The target was the transcription regulator PadR N-terminal domain-containing protein from Gemmatimonadota.

Target sequence: MTTRLGEFEQLLLFALVRLGDNAYGVTIRREIESRAGRSVSSGAIHTAMERLESRGYVTSAVGEPTPRRGGKRKKFYRIQRAGAEALSRSYDALHEMAKGLRPKLADLTAQKPATR

Starting nanobody binder (numbered sequentially): QVQLVESGGGLVQPGGSLRLSCAASGFTSSIGLMAWFRQAPGKEREGVSWLIAADGDTTYVDSVKDRFTISRHNANNTVYLQMNMLKPEDTAIYYCAAFAWSGDYDNNKAKYYWGQGTQVTVSS

In silico complex, binder last:
């Protein structure tokens, strides 16, 4: 049964595709904030990545093999084939719905209600 | 094939300095993290310092903080460990380690790759 990707999950998966092998919380957050203009917390990223991993869309690994102190371990993420396929399907569906609409959206957003 | 080659070990007097180098080659994916570990006689291997390749973030174990500096060369996959104010307790085999993904997107494995080690001996 295919589970739909939420908007934030799509942003996360896009970030993983862009970052490749260098994806961890800090770089993922920077990528989303710089490209989508969306402020995100590290906690929100961690929680969403856990769900994506449980679905087989993402895998993770801790970059520090022996914890000496709590709190500072860096978890690296990588997109899985199933995640890339799910992302591609979501992107294609949205793209088809949006085809040809940029001029109409520009028109709709440029019109202001008449002031009375 | 993946290789990590350490150099720069040797014998030094207390208070002295050494600079270790580690050259990494043969990786098919980006190295996520470079690290130095050490193992003293009769002790477990312990982490010393870590450097995250993506942003240069560094971490140190408390016993070497402010004495050791991990760094890397911008143009290649060479990492250094500058060791200052060396003490007899720093005597150990020092290992370079790299954390990287191996495998394709169906069978991803994240693993550490290890060098053969270089001996550092601090004694009068």
């Amino acid at each position: 049964m295919t589970t739909r990707l939420g908007e934030f999950e799509q942003l996360l998966l896009f970030a993983l595709v862009r970052l490749g092998d260098n994806a961890y919380g800090v770089t993922i957050r920077r990528e989303i904030e710089s490209r989508a203009g969306r402020s995100v917390s590290s906690g929100a990223i961690h929680t969403a990545m856990e769900r994506l991993e449980s679905r087989g869309y993402v895998t993770s690994a801790v970059g520090e093999p022996t914890p000496r102190r709590g709190g500072k371990r860096k978890k690296f993420y990588r997109i899985q084939r199933a995640g890339a396929e799910a992302l591609s399907r979501s992107y294609d569906a949205l793209h088809e719905m949006a085809k040809g609409l940029r001029p109409k959206l520009a028109d709709l957003t440029a019109q202001k209600p008449a002031t009375r | 094939q993946v290789q990590l080659v350490e150099s720069g070990g040797g014998l030094v007097q207390p208070g002295g300095s050494l600079r270790l180098s580690c050259a990494a080659s043969g990786f098919t994916s980006s190295i996520g993290l470079m690290a130095w570990f050490r193992q003293a006689p009769g002790k477990e291997r312990e982490g010393v310092s870590w450097l995250i390749a993506a942003d240069g973030d560094t971490t140190y174990v408390d016993s070497v903080k402010d004495r050791f500096t991990i760094s890397r060369h911008n143009a290649n996959n060479t990492v250094y460990l500058q060791m200052n104010m060396l003490k007899p307790e720093d005597t150990a085999i020092y290992y370079c380690a790299a954390f990287a993904w191996s495998g394709d997107y169906d069978n991803n494995k994240a693993k550490y790759y290890w060098g053969q080690g270089t001996q550092v001996t601090v004694s009068s």

All structures and binding outcomes were predictions from modeled target–binder complexes, not measurements.

Introduced into the starting binder, W101Q gave a severely compromised predicted affinity. In CDR3, W101 had lain against target D21, T59, S60, A61, F76, Y77 and R78, whereas the glutamine variant could not be placed reliably. A smaller, polar side chain probably could not replace the broad indole ring on this largely β-strand surface. The starting sequence remained the working design.

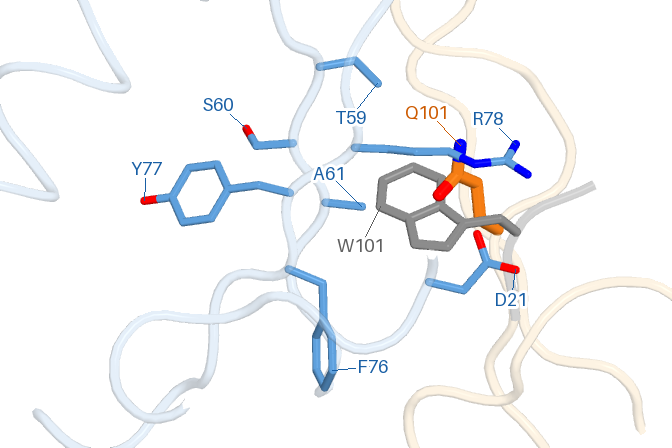
W101Q overlaid on the earlier pose near target T59–A61 and F76–R78, with the old side chain gray, the new one orange and target residues blue. The close-ups each come from a single predicted structure, whose polar contacts are dashed; some don't hold up in repeat predictions, and the text doesn't count them.

With D57F, predicted binding stayed about where it was. This CDR2 residue exchanged a salt bridge with target K74 for nonpolar contact with the same lysine. Lysine offers both a charge and a hydrocarbon stem, which may explain why either partner served. D57 was retained.

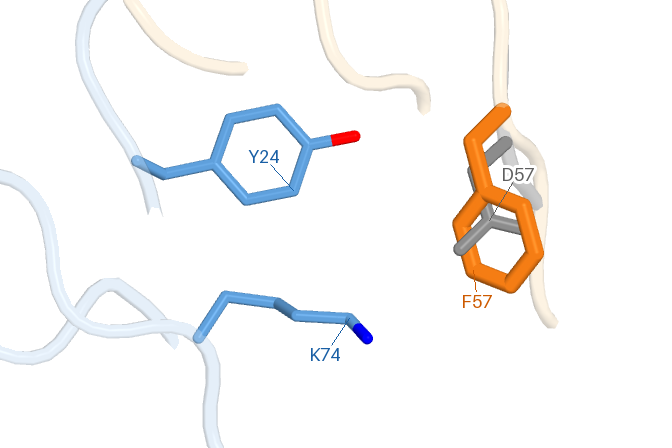
D57F with target Y24 and K74.

The G103S+N108W variant showed essentially unchanged predicted binding. In CDR3, G103 had grazed target R78, and serine made no consistent contact. W108 lay against R78 as asparagine had, and hydrogen-bonded to target Q80 through its backbone. Small gains and losses elsewhere may have offset each other. Neither mutation was kept.

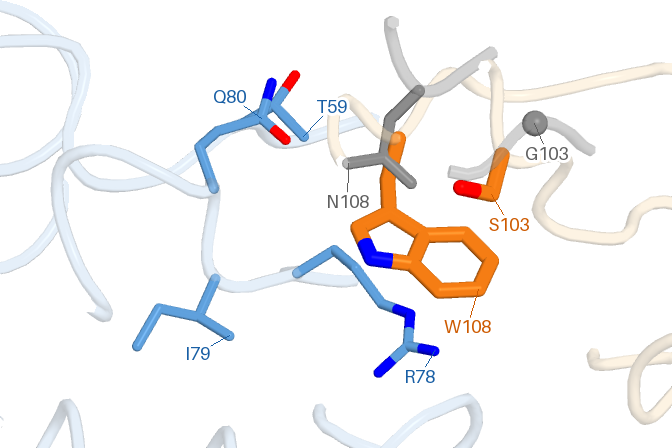
G103S+N108W with target T59, R78, I79 and Q80.

G32P likely made a better binder than the working design. Glycine in CDR1 had only brushed target N22 and F76, while proline rested against target D21 and F76. Binder S30 also traded a backbone hydrogen bond to D21 for a hydrogen bond to N22. The proline ring plausibly added nonpolar contact while stiffening the loop. This variant became the working design.

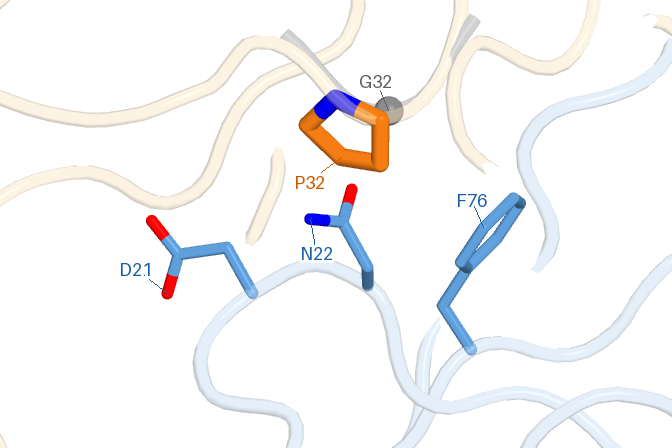
G32P with target D21, N22 and F76.

Following S102E, the target was predicted to be bound about as well as by the working design. Both serine and glutamate at this CDR3 position made only marginal contact with target R78, so the added negative charge yielded no salt bridge. S102 was retained.

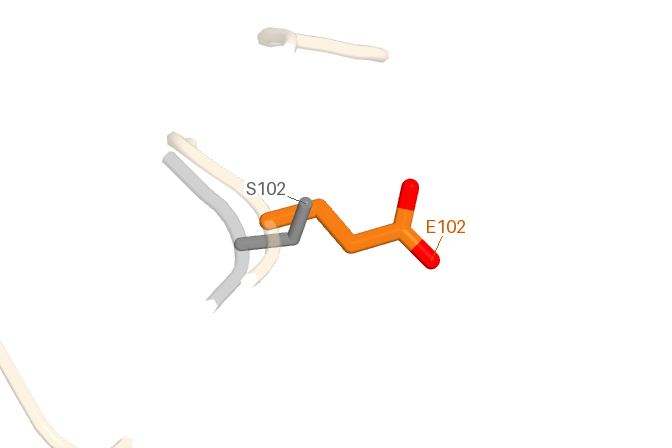
S102E, with no target residue close enough to be drawn.

For W101D+S102G, the prediction was binding greatly weakened relative to the working design. The model gave no dependable arrangement of the complex. Given the W101Q result, losing the tryptophan's contacts across the target strands was the likely cause, although a contribution from S102G could not be excluded. Both mutations were discarded.

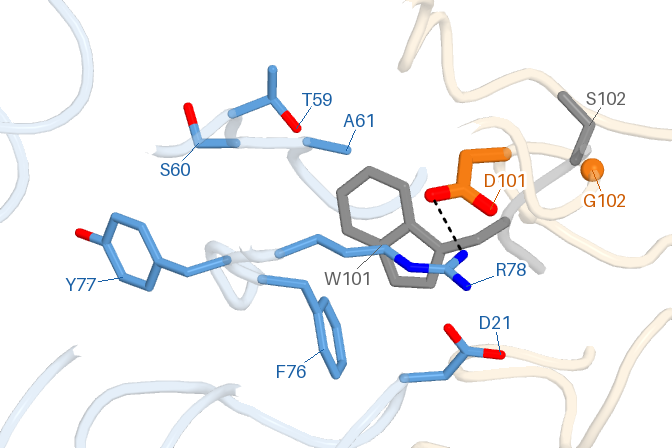
W101D+S102G with target D21, T59–A61 and F76–R78.

Introduced together, S29G+D104E gave a largely conserved predicted affinity. Glycine removed the hydrogen bond from CDR1 residue 29 to target D21. In CDR3, E104 formed a backbone hydrogen bond to target R78, which aspartate had only skimmed, while binder Y105 lost its backbone pairing with target R81. These polar contacts appeared dispensable or interchangeable, and the pair was not adopted.

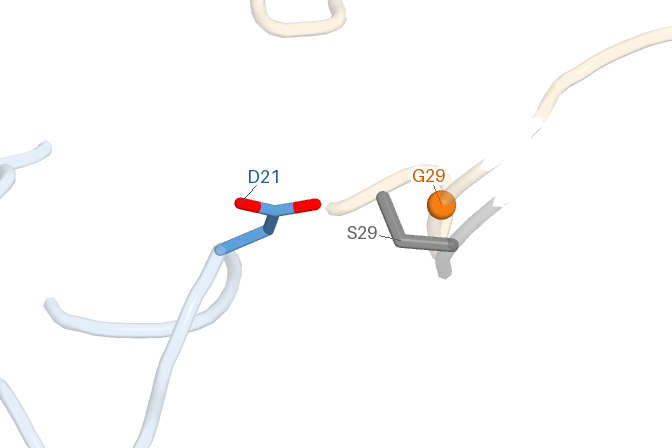
The S29G mutation of this pair, with target D21.

When it came to N108E, predicted binding hardly moved. Asparagine had leaned on target R78 and hydrogen-bonded to it; glutamate, despite its complementary charge, merely grazed target T59. Binder Y105 again lost its backbone pairing with R81, but new hydrogen bonds from binder Y105, D106 and K109 to target Q80, R81 and S60, respectively, may have compensated. N108 was retained.

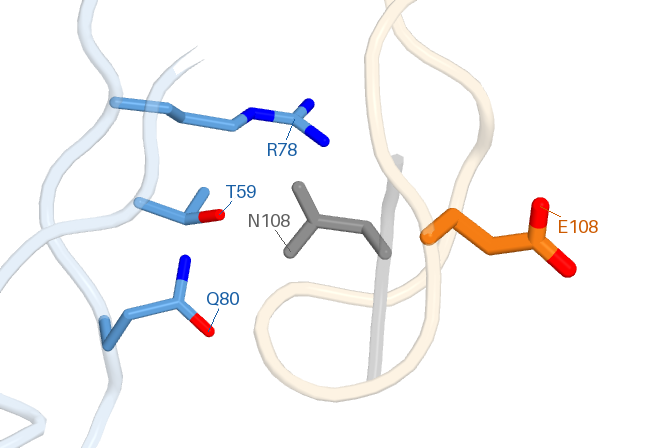
N108E with target T59, R78 and Q80.

The G103P variant showed about the same predicted binding as the working design. Proline, which has no backbone NH, lost the glycine's backbone hydrogen bond to target R78, but neighboring binder S102 formed one instead. Binder N108 gained contact with target T59, while Y105 and D106 lost some with target I79 and R81. The loop seemed to accommodate the change without net benefit, and G103 was retained.

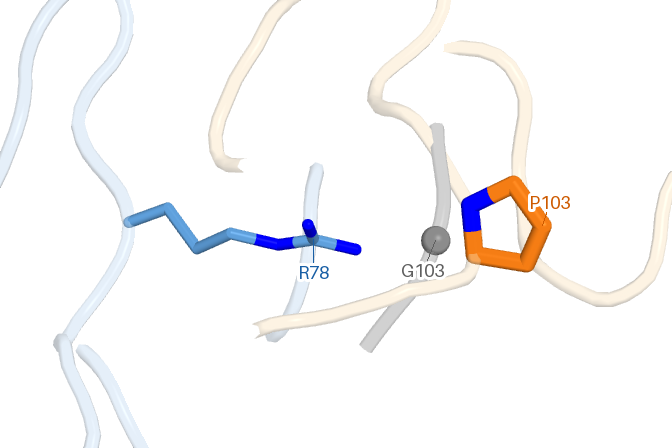
G103P with target R78.

F99W in the binder was likely an improvement on the working design. Phenylalanine at this CDR3 position had covered target A61, V62 and G63; tryptophan kept these contacts and also reached target F76. Binder T59 gained contact with target R68, while binder Y105 lost interactions with I79 and R81. The larger ring probably covered this nonpolar patch more completely. F99W joined G32P in the working design.

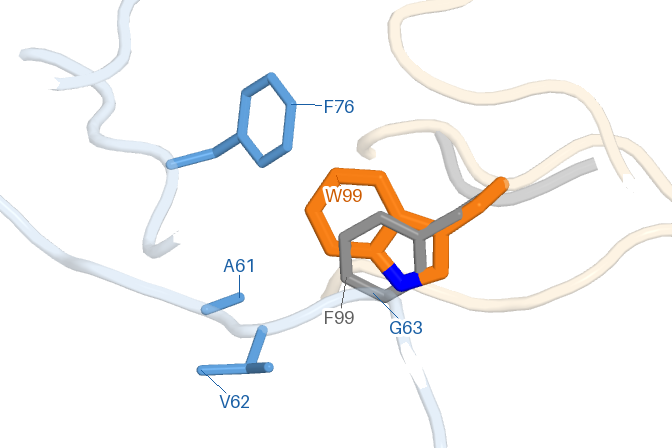
F99W with target A61, V62, G63 and F76.

Following L33T, the target was predicted to be bound far worse than by the working design. Leucine in CDR1 had sat against target G63, whereas threonine only brushed target F76. Binder W50, I52 and D55 also lost contact with target P65, F76 and Y24, respectively. The shorter, more polar side chain may have left a gap that unsettled the adjacent CDR2. The mutation was discarded.

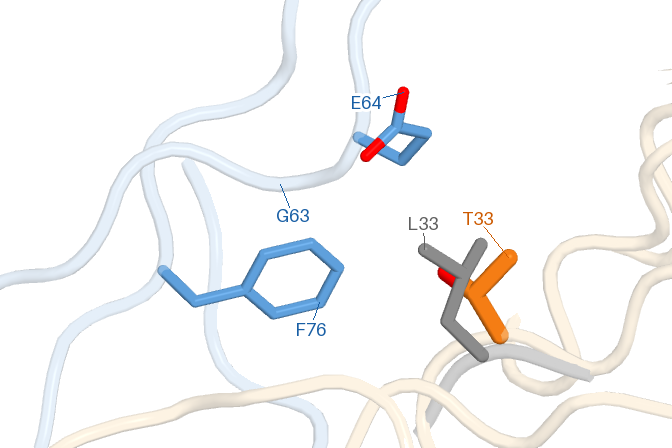
L33T with target G63, E64 and F76.

For I52V+N107D, the binding prediction was roughly unchanged. Valine in CDR2 preserved contact with target Y24 and K74 but no longer reached F76, and binder D57 gained contact with K74. In CDR3, D107 just reached target R78, where asparagine had made no lasting contact. The slightly smaller hydrophobic residue appeared adequate in this pairing, but neither mutation was kept.

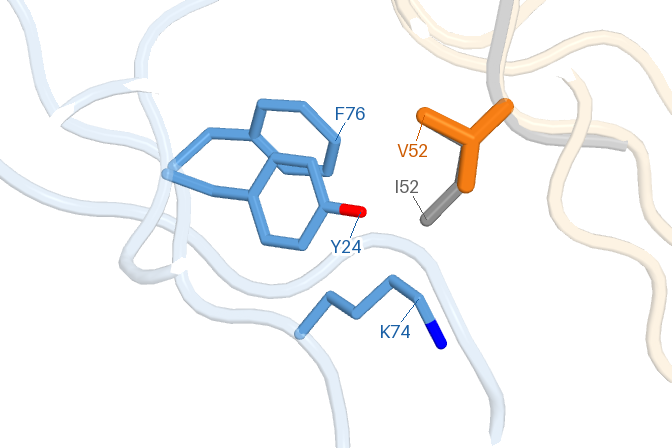
The I52V mutation of this pair, with target Y24, K74 and F76.

Introduced into CDR1, S30T left the predicted affinity approximately conserved. The serine's hydrogen bond to target N22 gave way to simple packing of threonine against that residue, apparently an even exchange. S30 was retained.

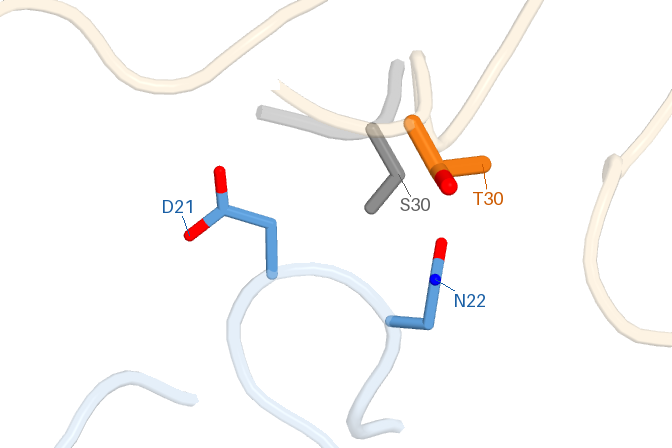
S30T with target D21 and N22.

With binder mutation T59P, predicted binding got worse. This CDR2 threonine had hydrogen-bonded to target E64 and R68 and lain against R68, whereas proline contacted target T66. Binder W50 shifted from target E64 toward T66 and P67, A54 replaced I52 against target Y24, and L33 lost target G63. Lacking a hydroxyl and a backbone NH, proline may have altered how the target loop was seated. The threonine was retained.

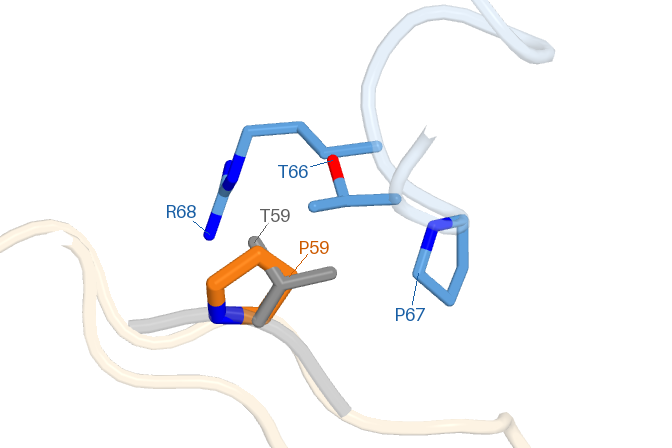
T59P with target T66, P67 and R68, the earlier binder overlaid on the new pose.

The L33I+N108Q variant showed better predicted binding. Isoleucine kept leucine's contact with target G63 and added E64 and F76. Binder W50 gained a hydrogen bond to E64 as binder T59 lost one, and I52 shifted from F76 to E64. Q108 still engaged target R78 and Q80, the latter through its backbone, but no longer target T59. Isoleucine is β-branched like threonine but larger and wholly nonpolar, and may have fitted more snugly, although neither mutation was tested alone. Both entered the working design.

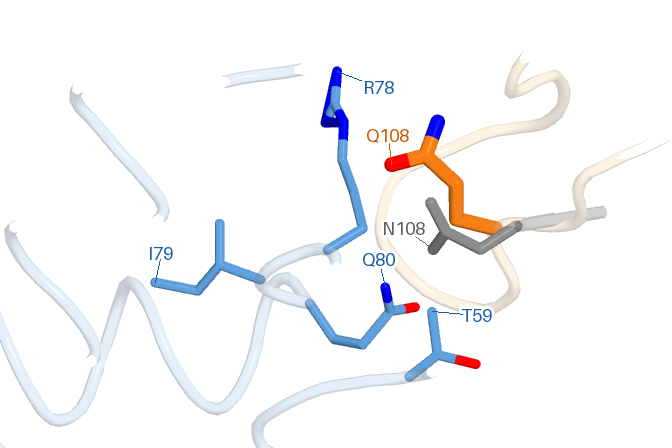
The N108Q mutation of this pair, with target T59, R78, I79 and Q80.

W99L likely made a far poorer binder than the working design. Where tryptophan had covered target A61, V62, G63 and F76, leucine only skimmed V62, G63 and F76. Binder I33, W50 and I52 also lost interactions with target E64. Together with F99W, this suggested that the site needed a large, flat ring and that hydrophobicity alone was insufficient. W99 was retained.

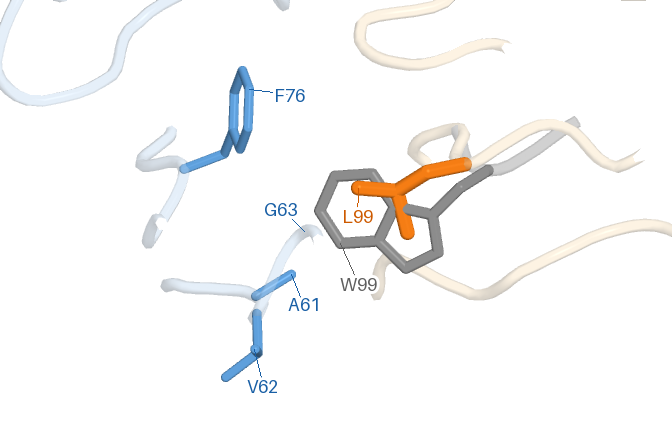
W99L with target A61, V62, G63 and F76.

The best design overall carried G32P+L33I+F99W+N108Q. It was predicted to bind far better than the starting nanobody, with a confidently modeled interface.

Final sequence: QVQLVESGGGLVQPGGSLRLSCAASGFTSSIPIMAWFRQAPGKEREGVSWLIAADGDTTYVDSVKDRFTISRHNANNTVYLQMNMLKPEDTAIYYCAAWAWSGDYDNQKAKYYWGQGTQVTVSS

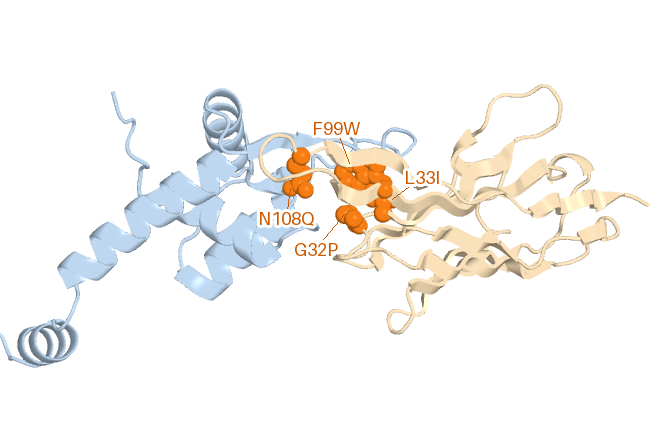
The final complex, with the target pale blue, the binder pale orange and side chains that differ from the start as orange spheres.

Overall, the predictions favored broad, nonpolar coverage of the target surface around T59–G63 and F76–R78. Binder positions 99 and 101 carried this interface, each best served by tryptophan among the residues tried. Beside them, the models favored proline at 32, against target D21 and F76, and leucine or isoleucine at 33, against G63. Binder W50 and a branched hydrophobic residue at 52 extended the contact to target E64, P65, Y24 and K74.

The surrounding positions were more permissive: mutations at binder 29, 30, 57, 102–104, 107 and 108 were tolerated, some only tested in pairs, and adding acidic residues near target R78 brought no predicted gain. In the final model, binder D57, D62 and D106 formed salt bridges with target R68, R69 and R81, respectively, although D62 and D106 were never varied. The predictions argued against smaller polar or charged residues at binder position 101, leucine at 99, threonine at 33 and proline at 59.